# Mutating a minibinder against an MltR family transcriptional regulator

The target is an MltR family transcriptional regulator from an unclassified Bradyrhizobium.

Target sequence: MPEKPRAVTREQLETFVHLHKLSIKGHAGQALLSAAILDQELRTAILKKMRPKLANKKQERLFDGFGPLSEFAAKIEVAYALGQMDDDTYGKLRIIKEIRDKFAHLPKECTFFSPEIRLLINKFQFKGKATYPSIFGEMAELCFNRLAEKTAESVEPAPSPDTEQ

Starting binder sequence: DLIDELEELIRILREAAKRYVEKTGDEDFAELAERFIDITREQLEKIKRQRKKGGGKDDDDGEAAVRLAFMLAMFILRALNDALQ

Backbone model:
């Protein structure tokens, strides 16, 4: 049977719905949800470059638990190395990861206006007038759209040097 | 307007979830998508009330929240549509 893209499992969607509830309550939830969506998009981008029809159990061994690609940071590095993003997107994803990490270790009352978070958002060097929540949201959306566009382009693997017959 | 676009996307998402159940029989996945839709509708009602009361001062917080919900809605819709192919 032809492969079905595994963009989202039931367990992952349940997590996204939970994080969506948190995102309504505050900026920490927004950062966590944004990172979770980007993390899943990175997983999809990496899988497109892997063995076709990789079994679900093998995917779980790689991406879940303590697998070598279970961490958001690891997925950023591997997807970049696989050519699934440009340098600008890589830099932005690294900043998004730092922001998500800060919210995970700071009091739940922290916001995108908190000093530690503002310093990280300033690294985006956003041009134009926007508040810190809007800057973060636009940068996360930009990364999401770029990754999604690249994944759609990667329907076929790169040509092998030995494809000549 | 981003709110109007998200409301339209939610309508499309609900229809995709119905077709997904018809094709796959997977009611549990579709129920989670419906939960997302219901949560987002409640969020949008709160944002609309905030815009009526305060004018535009907090629109950037509301806009960021709507943008994130839009991104998740697009992500879920793509997952449903891929399963429908």
């Amino acid at each position: 049977m032809p492969e079905k893209p595994r963009a989202v499992t039931r367990e992952q969607l349940e997590t996204f719905v939970h994080l969506h509830k948190l995102s309504i309550k505050g900026h920490a939830g927004q950062a966590l949800l944004s990172a979770a969506i980007l993390d899943q998009e990175l997983r999809t981008a990496i899988l497109k470059k892997m063995r076709p029809k990789l079994a679900n159990k093998k995917q779980e061994r790689l991406f879940d638990g303590f697998g070598p690609l279970s961490e958001f940071a690891a997925k950023i590095e591997v997807a970049y190395a696989l050519g699934q993003m440009d340098d600008d997107t890589y830099g932005k994803l690294r900043i998004i990861k730092e922001i998500r990490d800060k919210f995970a270790h700071l009091p739940k009352e922290c916001t995108f206006f908190s000093p530690e978070i503002r310093l990280l958002i300033n690294k985006f060097q956003f041009k134009g007038k926007a508040t810190y929540p809007s800057i973060f949201g636009e940068m996360a959306e930009l990364c999401f759209n770029r990754l999604a566009e690249k994944t759609a382009e990667s329907v076929e693997p790169a040509p092998s040097p030995d494809t000549e017959q | 307007d981003l709110i109007d676009e998200l409301e339209e996307l939610i309508r499309i998402l609900r229809e995709a979830a119905k077709r997904y159940v018809e094709k796959t029989g997977d009611e549990d996945f579709a129920e989670l998508a419906e939960r997302f839709i219901d949560i987002t509708r409640e969020q949008l009602e709160k944002i609309k009330r905030q815009r009526k009361k305060g004018g535009g001062k907090d629109d950037d917080d509301g806009e960021a929240a709507v943008r994130l919900a839009f991104m998740l809605a697009m992500f879920i819709l793509r997952a449903l549509n891929d399963a429908l192919q």

All structures and effects described here are computed predictions, and none has been confirmed by experiment.

## Variant 1: Phe75→Val

Phe75, in helix 3 of the starting binder, rests against target Val8, Phe16, Ile37, Gln40 and Phe144. Replacing it with valine is predicted to strengthen binding, and this variant becomes the baseline.

Val75 keeps only the contact with target Phe144, so the contacts alone do not explain the gain. One possibility is that the ring crowds this largely hydrophobic site and a smaller side chain lets the helix settle.

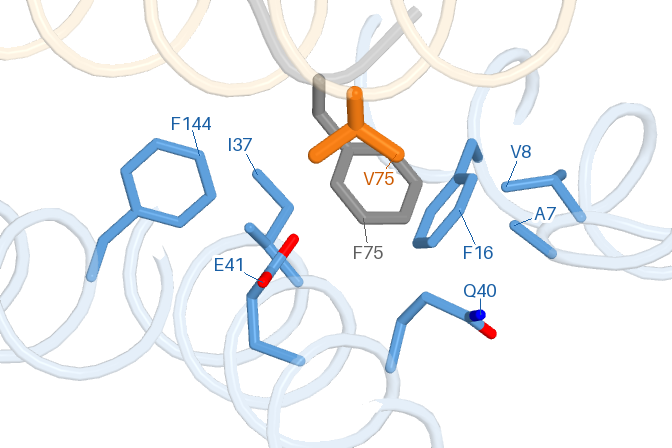
Binder Phe75→Val near target Phe16, Ile37 and Phe144, with the old side chain gray, the new one orange and target residues blue. Only one of the repeated predictions is pictured each time, with dashes for its possible hydrogen bonds; some don't hold up in repeat predictions, and the text doesn't count them.

## Variant 2: Phe29→Arg, Arg35→Glu and Asp60→Gln

In binder helix 2, Phe29 touches target Pro5, Val8, Thr9, Arg10 and Leu13, while Arg35 touches target Val17 and lies near the similarly charged Lys21. The binder's loop residue Asp60 hydrogen-bonds to target Thr131. Together the mutations leave predicted binding about the same, and the baseline stays.

Glu35 forms a salt bridge with target Lys21, and Gln60 bonds to the backbone of target Thr131. Arg29 bonds to the backbone of target Val8, but packs less extensively and approaches the target's positive Arg6. Gains and losses may cancel.

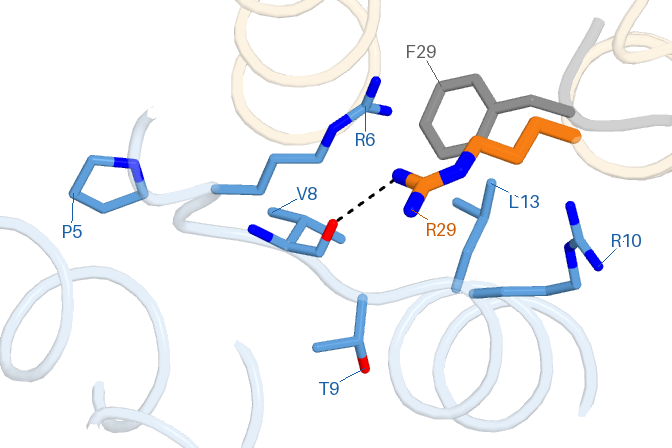
Binder Phe29→Arg beside target Arg6, Val8, Arg10 and Leu13.

## Variant 3: Ala69→Gln

Ala69, in binder helix 3, only grazes target His20. Glutamine here is predicted to weaken binding, so alanine stays.

Gln69 presses against that histidine, which binder Phe36, Thr40 and Leu72 already surround. There is probably little room for a longer side chain, especially one whose amide needs hydrogen-bond partners.

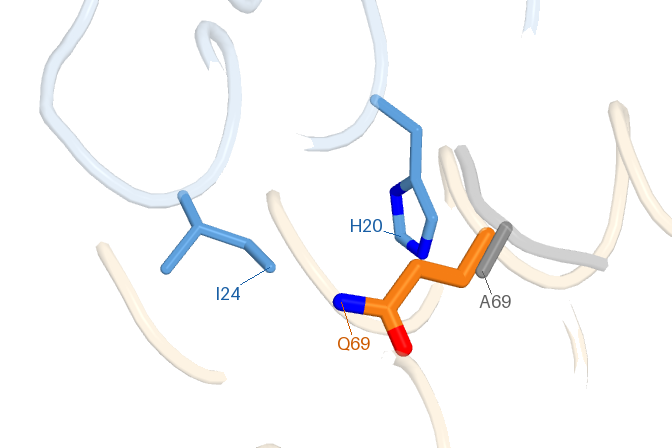
Binder Ala69→Gln beside target His20 and Ile24.

## Variant 4: Phe36→Arg, Thr40→Tyr and Leu68→Val

From binder helix 2, Phe36 lies against target His20 and Thr40 hydrogen-bonds to it. From helix 3, Leu68 meets target Gln30, Leu33 and Ser34. The combination is predicted to weaken binding greatly and is discarded.

The binder can no longer be placed reliably, so its new contacts are unknown. Added charge and bulk around target His20, or reduced packing at binder position 68, could be responsible, but no mutation can be blamed individually.

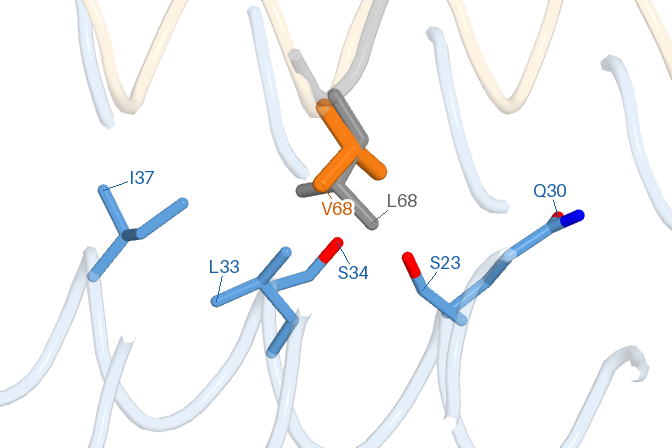
Binder Leu68→Val with target Gln30, Leu33, Ser34 and Ile37.

## Variant 5: Tyr20→Phe

Tyr20, in binder helix 1, leans on target Pro5. Predicted binding hardly changes when its hydroxyl is removed, and the baseline keeps tyrosine.

Phe20 merely brushes target Arg6, suggesting that this contact with the target's N-terminal loop contributes little.

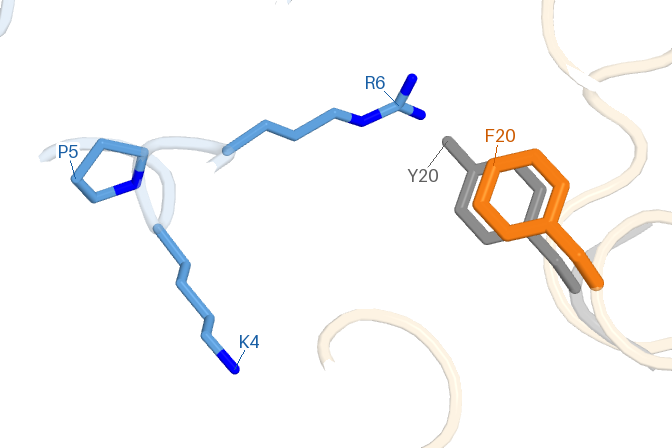
Binder Tyr20→Phe near target Lys4, Pro5 and Arg6.

## Variant 6: Asp26→Gln, Asp28→Pro and Arg67→Tyr

The binder's loop residue Asp26 just reaches target Lys4, and Asp28 in helix 2 forms a salt bridge with target Arg10. Arg67 in helix 3 touches target Gly137 and pairs with Glu141. These mutations are predicted to weaken binding and are not kept.

Gln26 has no stable partner, Pro28 still touches target Arg10, and Tyr67 lies across target Gly137, Glu138 and Glu141, hydrogen-bonding to Glu138. Both salt bridges disappear, and binder Phe29 and Ala79 lose contact with target Val8. Lost charge pairing is a plausible cause, although proline may also alter the start of helix 2.

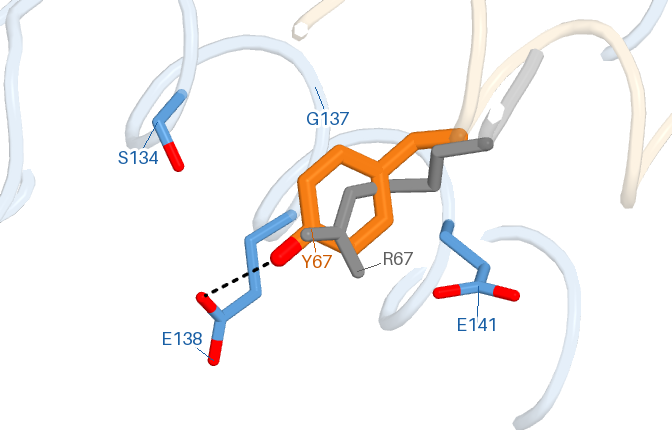
Binder Arg67→Tyr facing target Gly137, Glu138 and Glu141.

## Variant 7: Gln43→Tyr

Gln43, in binder helix 2, contacts target Ile24. Tyrosine has essentially no effect on predicted binding, so the baseline stands.

Tyr43 touches the same isoleucine and finds no new partner, so the larger ring apparently adds little.

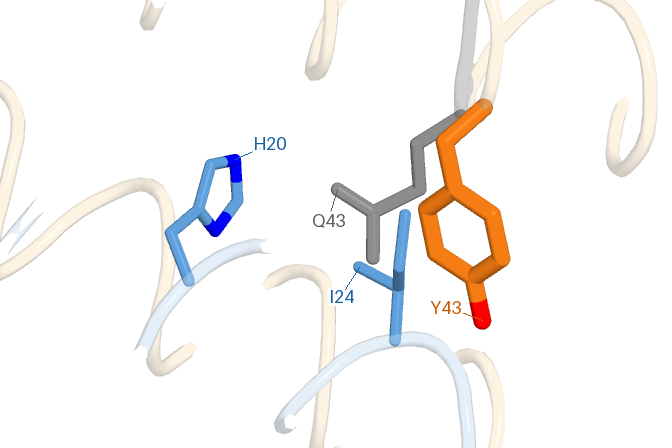
Binder Gln43→Tyr near target His20 and Ile24.

## Variant 8: Arg35→Glu, Gln43→Leu and Leu68→Ile

Binder Arg35 sits on target Val17, close to the positive Lys21. Gln43 touches target Ile24, and Leu68 touches target Gln30, Leu33 and Ser34. This set is predicted to strengthen binding, and all three mutations join Val75 in the new baseline.

Glu35 retains its packing and forms a salt bridge with target Lys21. Leu43 offers target Ile24 a nonpolar partner, while Ile68 keeps target Gln30 and Leu33. The binder's loop also shifts, bringing Asp59 to target Phe113 and Asp60 to target His27.

Turning repulsion into attraction plausibly helps, as may the better hydrophobic match. However, the same salt bridge appears in variant 2 without a net gain, so the credit belongs to the combination.

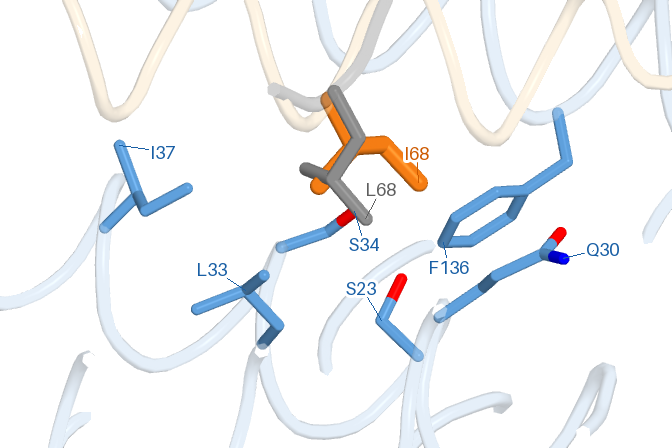
Binder Leu68→Ile among target Gln30, Leu33, Ser34 and Phe136.

## Variant 9: Glu34→Gln

Glu34, in binder helix 2, makes no lasting contact with the target. Removing its charge leaves predicted binding much as it is, and the mutation is not adopted.

Gln34 also lacks a partner, which probably explains the tolerance. The salt bridge from binder Asp28 to target Arg10 disappears without evident cost.

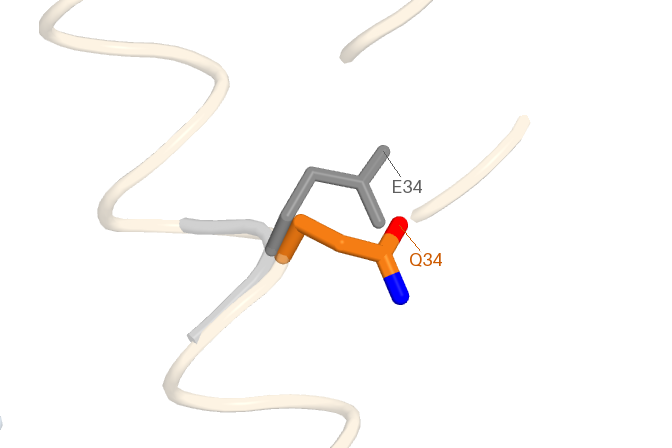
Binder Glu34→Gln, with no target residue near enough to show.

## Variant 10: Ile39→Tyr, Ala64→Leu and Leu72→Lys

Ile39, in binder helix 2, spans target His20, Lys21 and Ile24. In helix 3, Ala64 touches target Pro133, and Leu72 nestles among target Phe16, His20, Leu33 and Ile37. A large weakening of binding is predicted, and the baseline is retained.

Tyr39 keeps only target Lys21, while Leu64 meets target Gln30, Phe112 and Phe136. Lys72 bonds to the backbone of target Phe16 and loses Leu33. Placing a charge in this mostly nonpolar pocket likely costs more than a hydrogen bond repays, though the two bulkier replacements may also contribute.

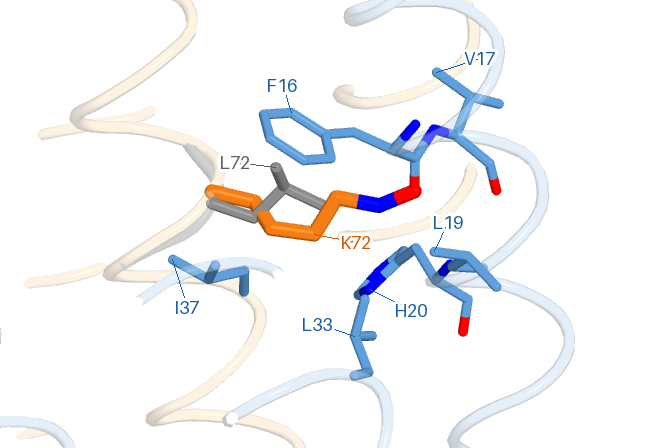
Binder Leu72→Lys among target Phe16, His20, Leu33 and Ile37.

## Variant 11: Met74→Lys

Met74, in binder helix 3, lies against target Phe144. Lysine is predicted to bind about equally well, and methionine stays.

Lys74 preserves the contact, perhaps by laying its hydrocarbon stem on the ring while its charged tip remains in water.

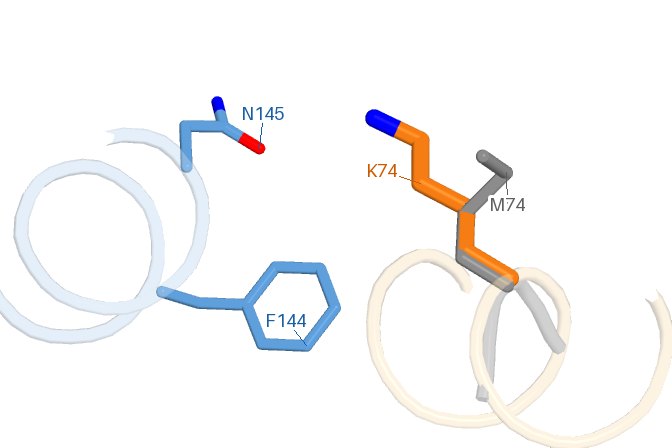
Binder Met74→Lys beside target Phe144 and Asn145.

## Variant 12: Asp60→Leu

In the baseline, the binder's loop residue Asp60 hydrogen-bonds to target His27 and touches Pro133. Little changes in predicted binding with leucine, so it is not carried forward.

Leu60 contacts target Thr131 instead, and binder Asp59 leaves target Phe113. The loop seems able to exchange one modest contact for another.

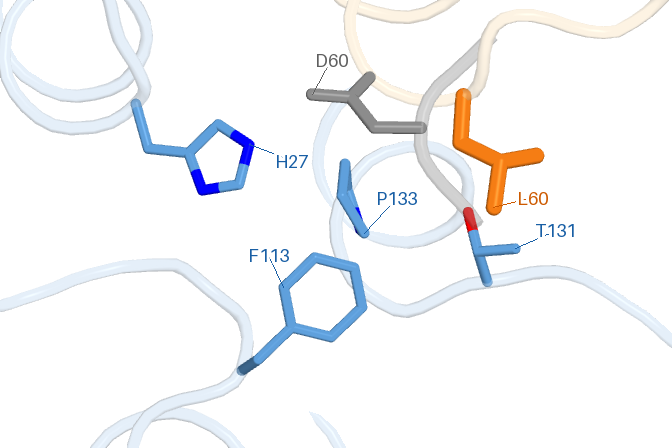
Binder Asp60→Leu near target His27, Phe113, Thr131 and Pro133.

## Variant 13: Glu31→Ser, Ile39→Thr and Ala65→Leu

In binder helix 2, Glu31 has no consistent target partner, while Ile39 touches target His20, Lys21 and Ile24. Ala65 in helix 3 skims target Gln30. The predicted effect on binding is roughly neutral, leaving the baseline in place.

Ser31 remains unengaged, Thr39 keeps only target His20, and Leu65 reaches target Ser23 and Gln30. The added packing may offset what is lost, or neither may matter much.

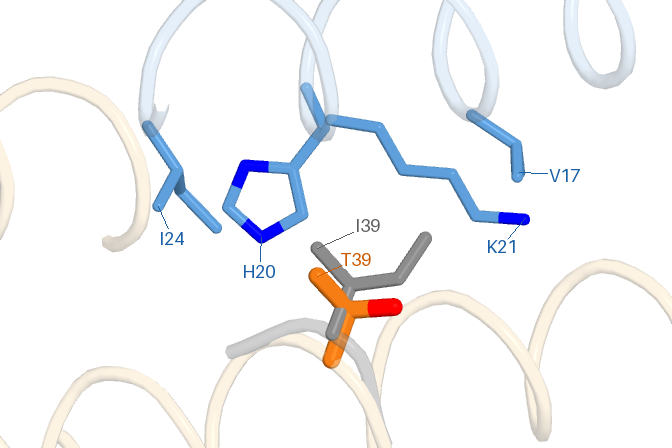
Binder Ile39→Thr facing target Val17, His20, Lys21 and Ile24.

## Variant 14: Ile39→Thr

Binder Ile39, which covers target His20, Lys21 and Ile24, now changes alone. Predicted binding holds about steady, and isoleucine remains.

Here Thr39 keeps all those partners. Threonine shares isoleucine's branching at the beta carbon, which may preserve enough of the shape.

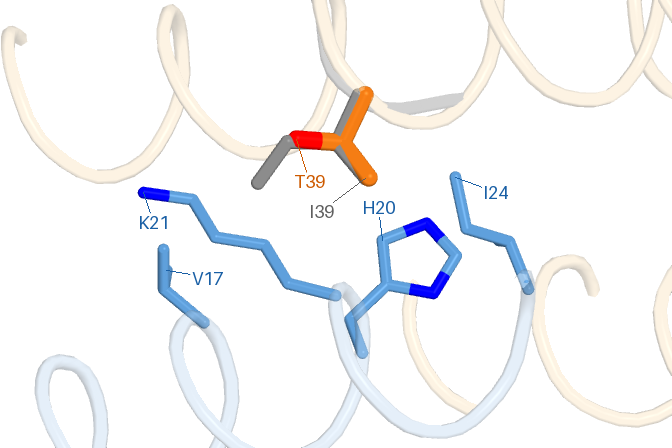
Binder Ile39→Thr alongside target Val17, His20, Lys21 and Ile24.

## Variant 15: Tyr20→Phe

In the current baseline, binder Tyr20 hydrogen-bonds to target Arg6. Phenylalanine is predicted neither to strengthen nor to weaken binding appreciably, and tyrosine is kept.

Phe20 loses the bond and only grazes that arginine. As in variant 5, the hydroxyl appears dispensable, possibly because water can replace it.

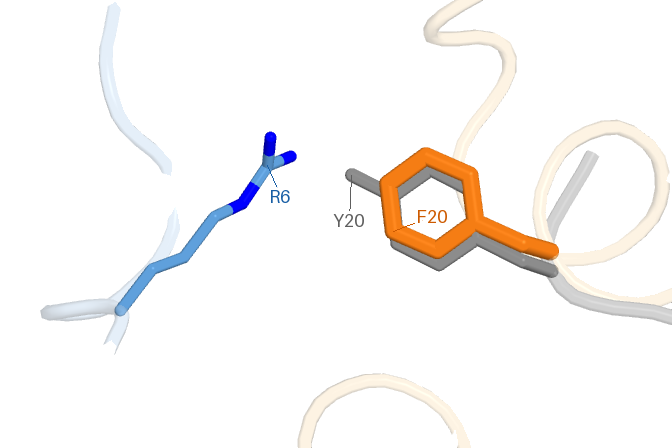
Binder Tyr20→Phe beside target Arg6.

## Variant 16: Phe70→Lys

Phe70, in binder helix 3, has no persistent contact with the target. With lysine, predicted binding is essentially unchanged, and the baseline stands.

Lys70 does form a salt bridge with target Glu141. That glutamate already pairs with binder Arg67 in the baseline, so another positive partner may add little.

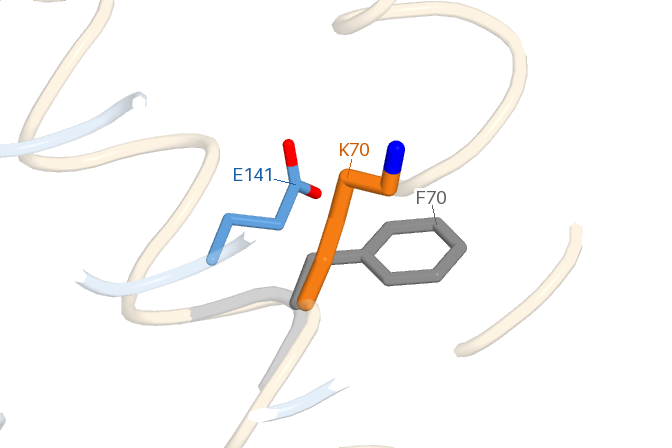
Binder Phe70→Lys near target Glu141.

## The final design

The best design is variant 8, carrying Arg35→Glu, Gln43→Leu, Leu68→Ile and Phe75→Val. It is predicted to bind more strongly than the starting binder, and its interface is modelled with confidence.

Final sequence: DLIDELEELIRILREAAKRYVEKTGDEDFAELAEEFIDITRELLEKIKRQRKKGGGKDDDDGEAAVRIAFMLAMVILRALNDALQ

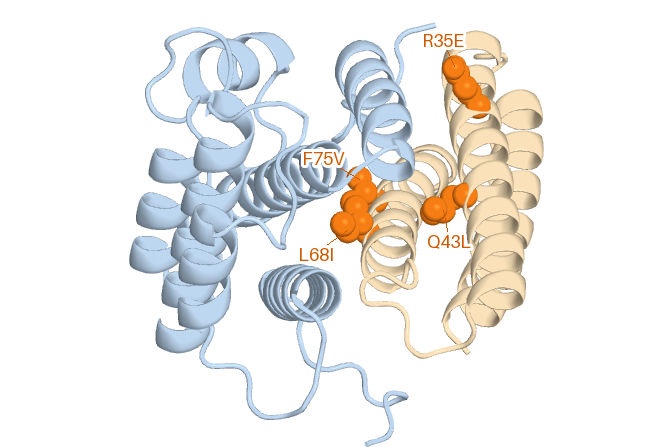
The final complex, with the target pale blue, the binder pale orange and side chains that differ from the start as orange spheres.

## What this target wants from a binder

The predictions favor a largely nonpolar face on binder helices 2 and 3. Phe29 covers the target around Val8 and Leu13, Phe36 meets target His20, and Ile68, Met71 and Leu72 line the surface around target Leu33 and Ile37. At binder position 75, compact valine is preferred to phenylalanine, the only gain traced to a single mutation. Position 39 accepts isoleucine or threonine.

Around this core, the favored design pairs opposite charges: binder Glu35 with target Lys21, binder Arg67 with target Glu141, and binder Arg78 with target Glu41. Glu35 is supported only together with Leu43 and Ile68, while the roles of binder Met71 and Arg78 rest on modelled contacts alone.

The predictions argue against replacing the small binder Ala69 with glutamine beside target His20. Less certainly, because the mutations come in groups, they discourage positive charges at binder positions 36 and 72, extra bulk at 39, 40 and 64, and removing the salt bridges at 28 and 67 together. The substitutions tried at binder positions 20, 34, 60, 70 and 74 barely move predicted binding, even when they create a new contact.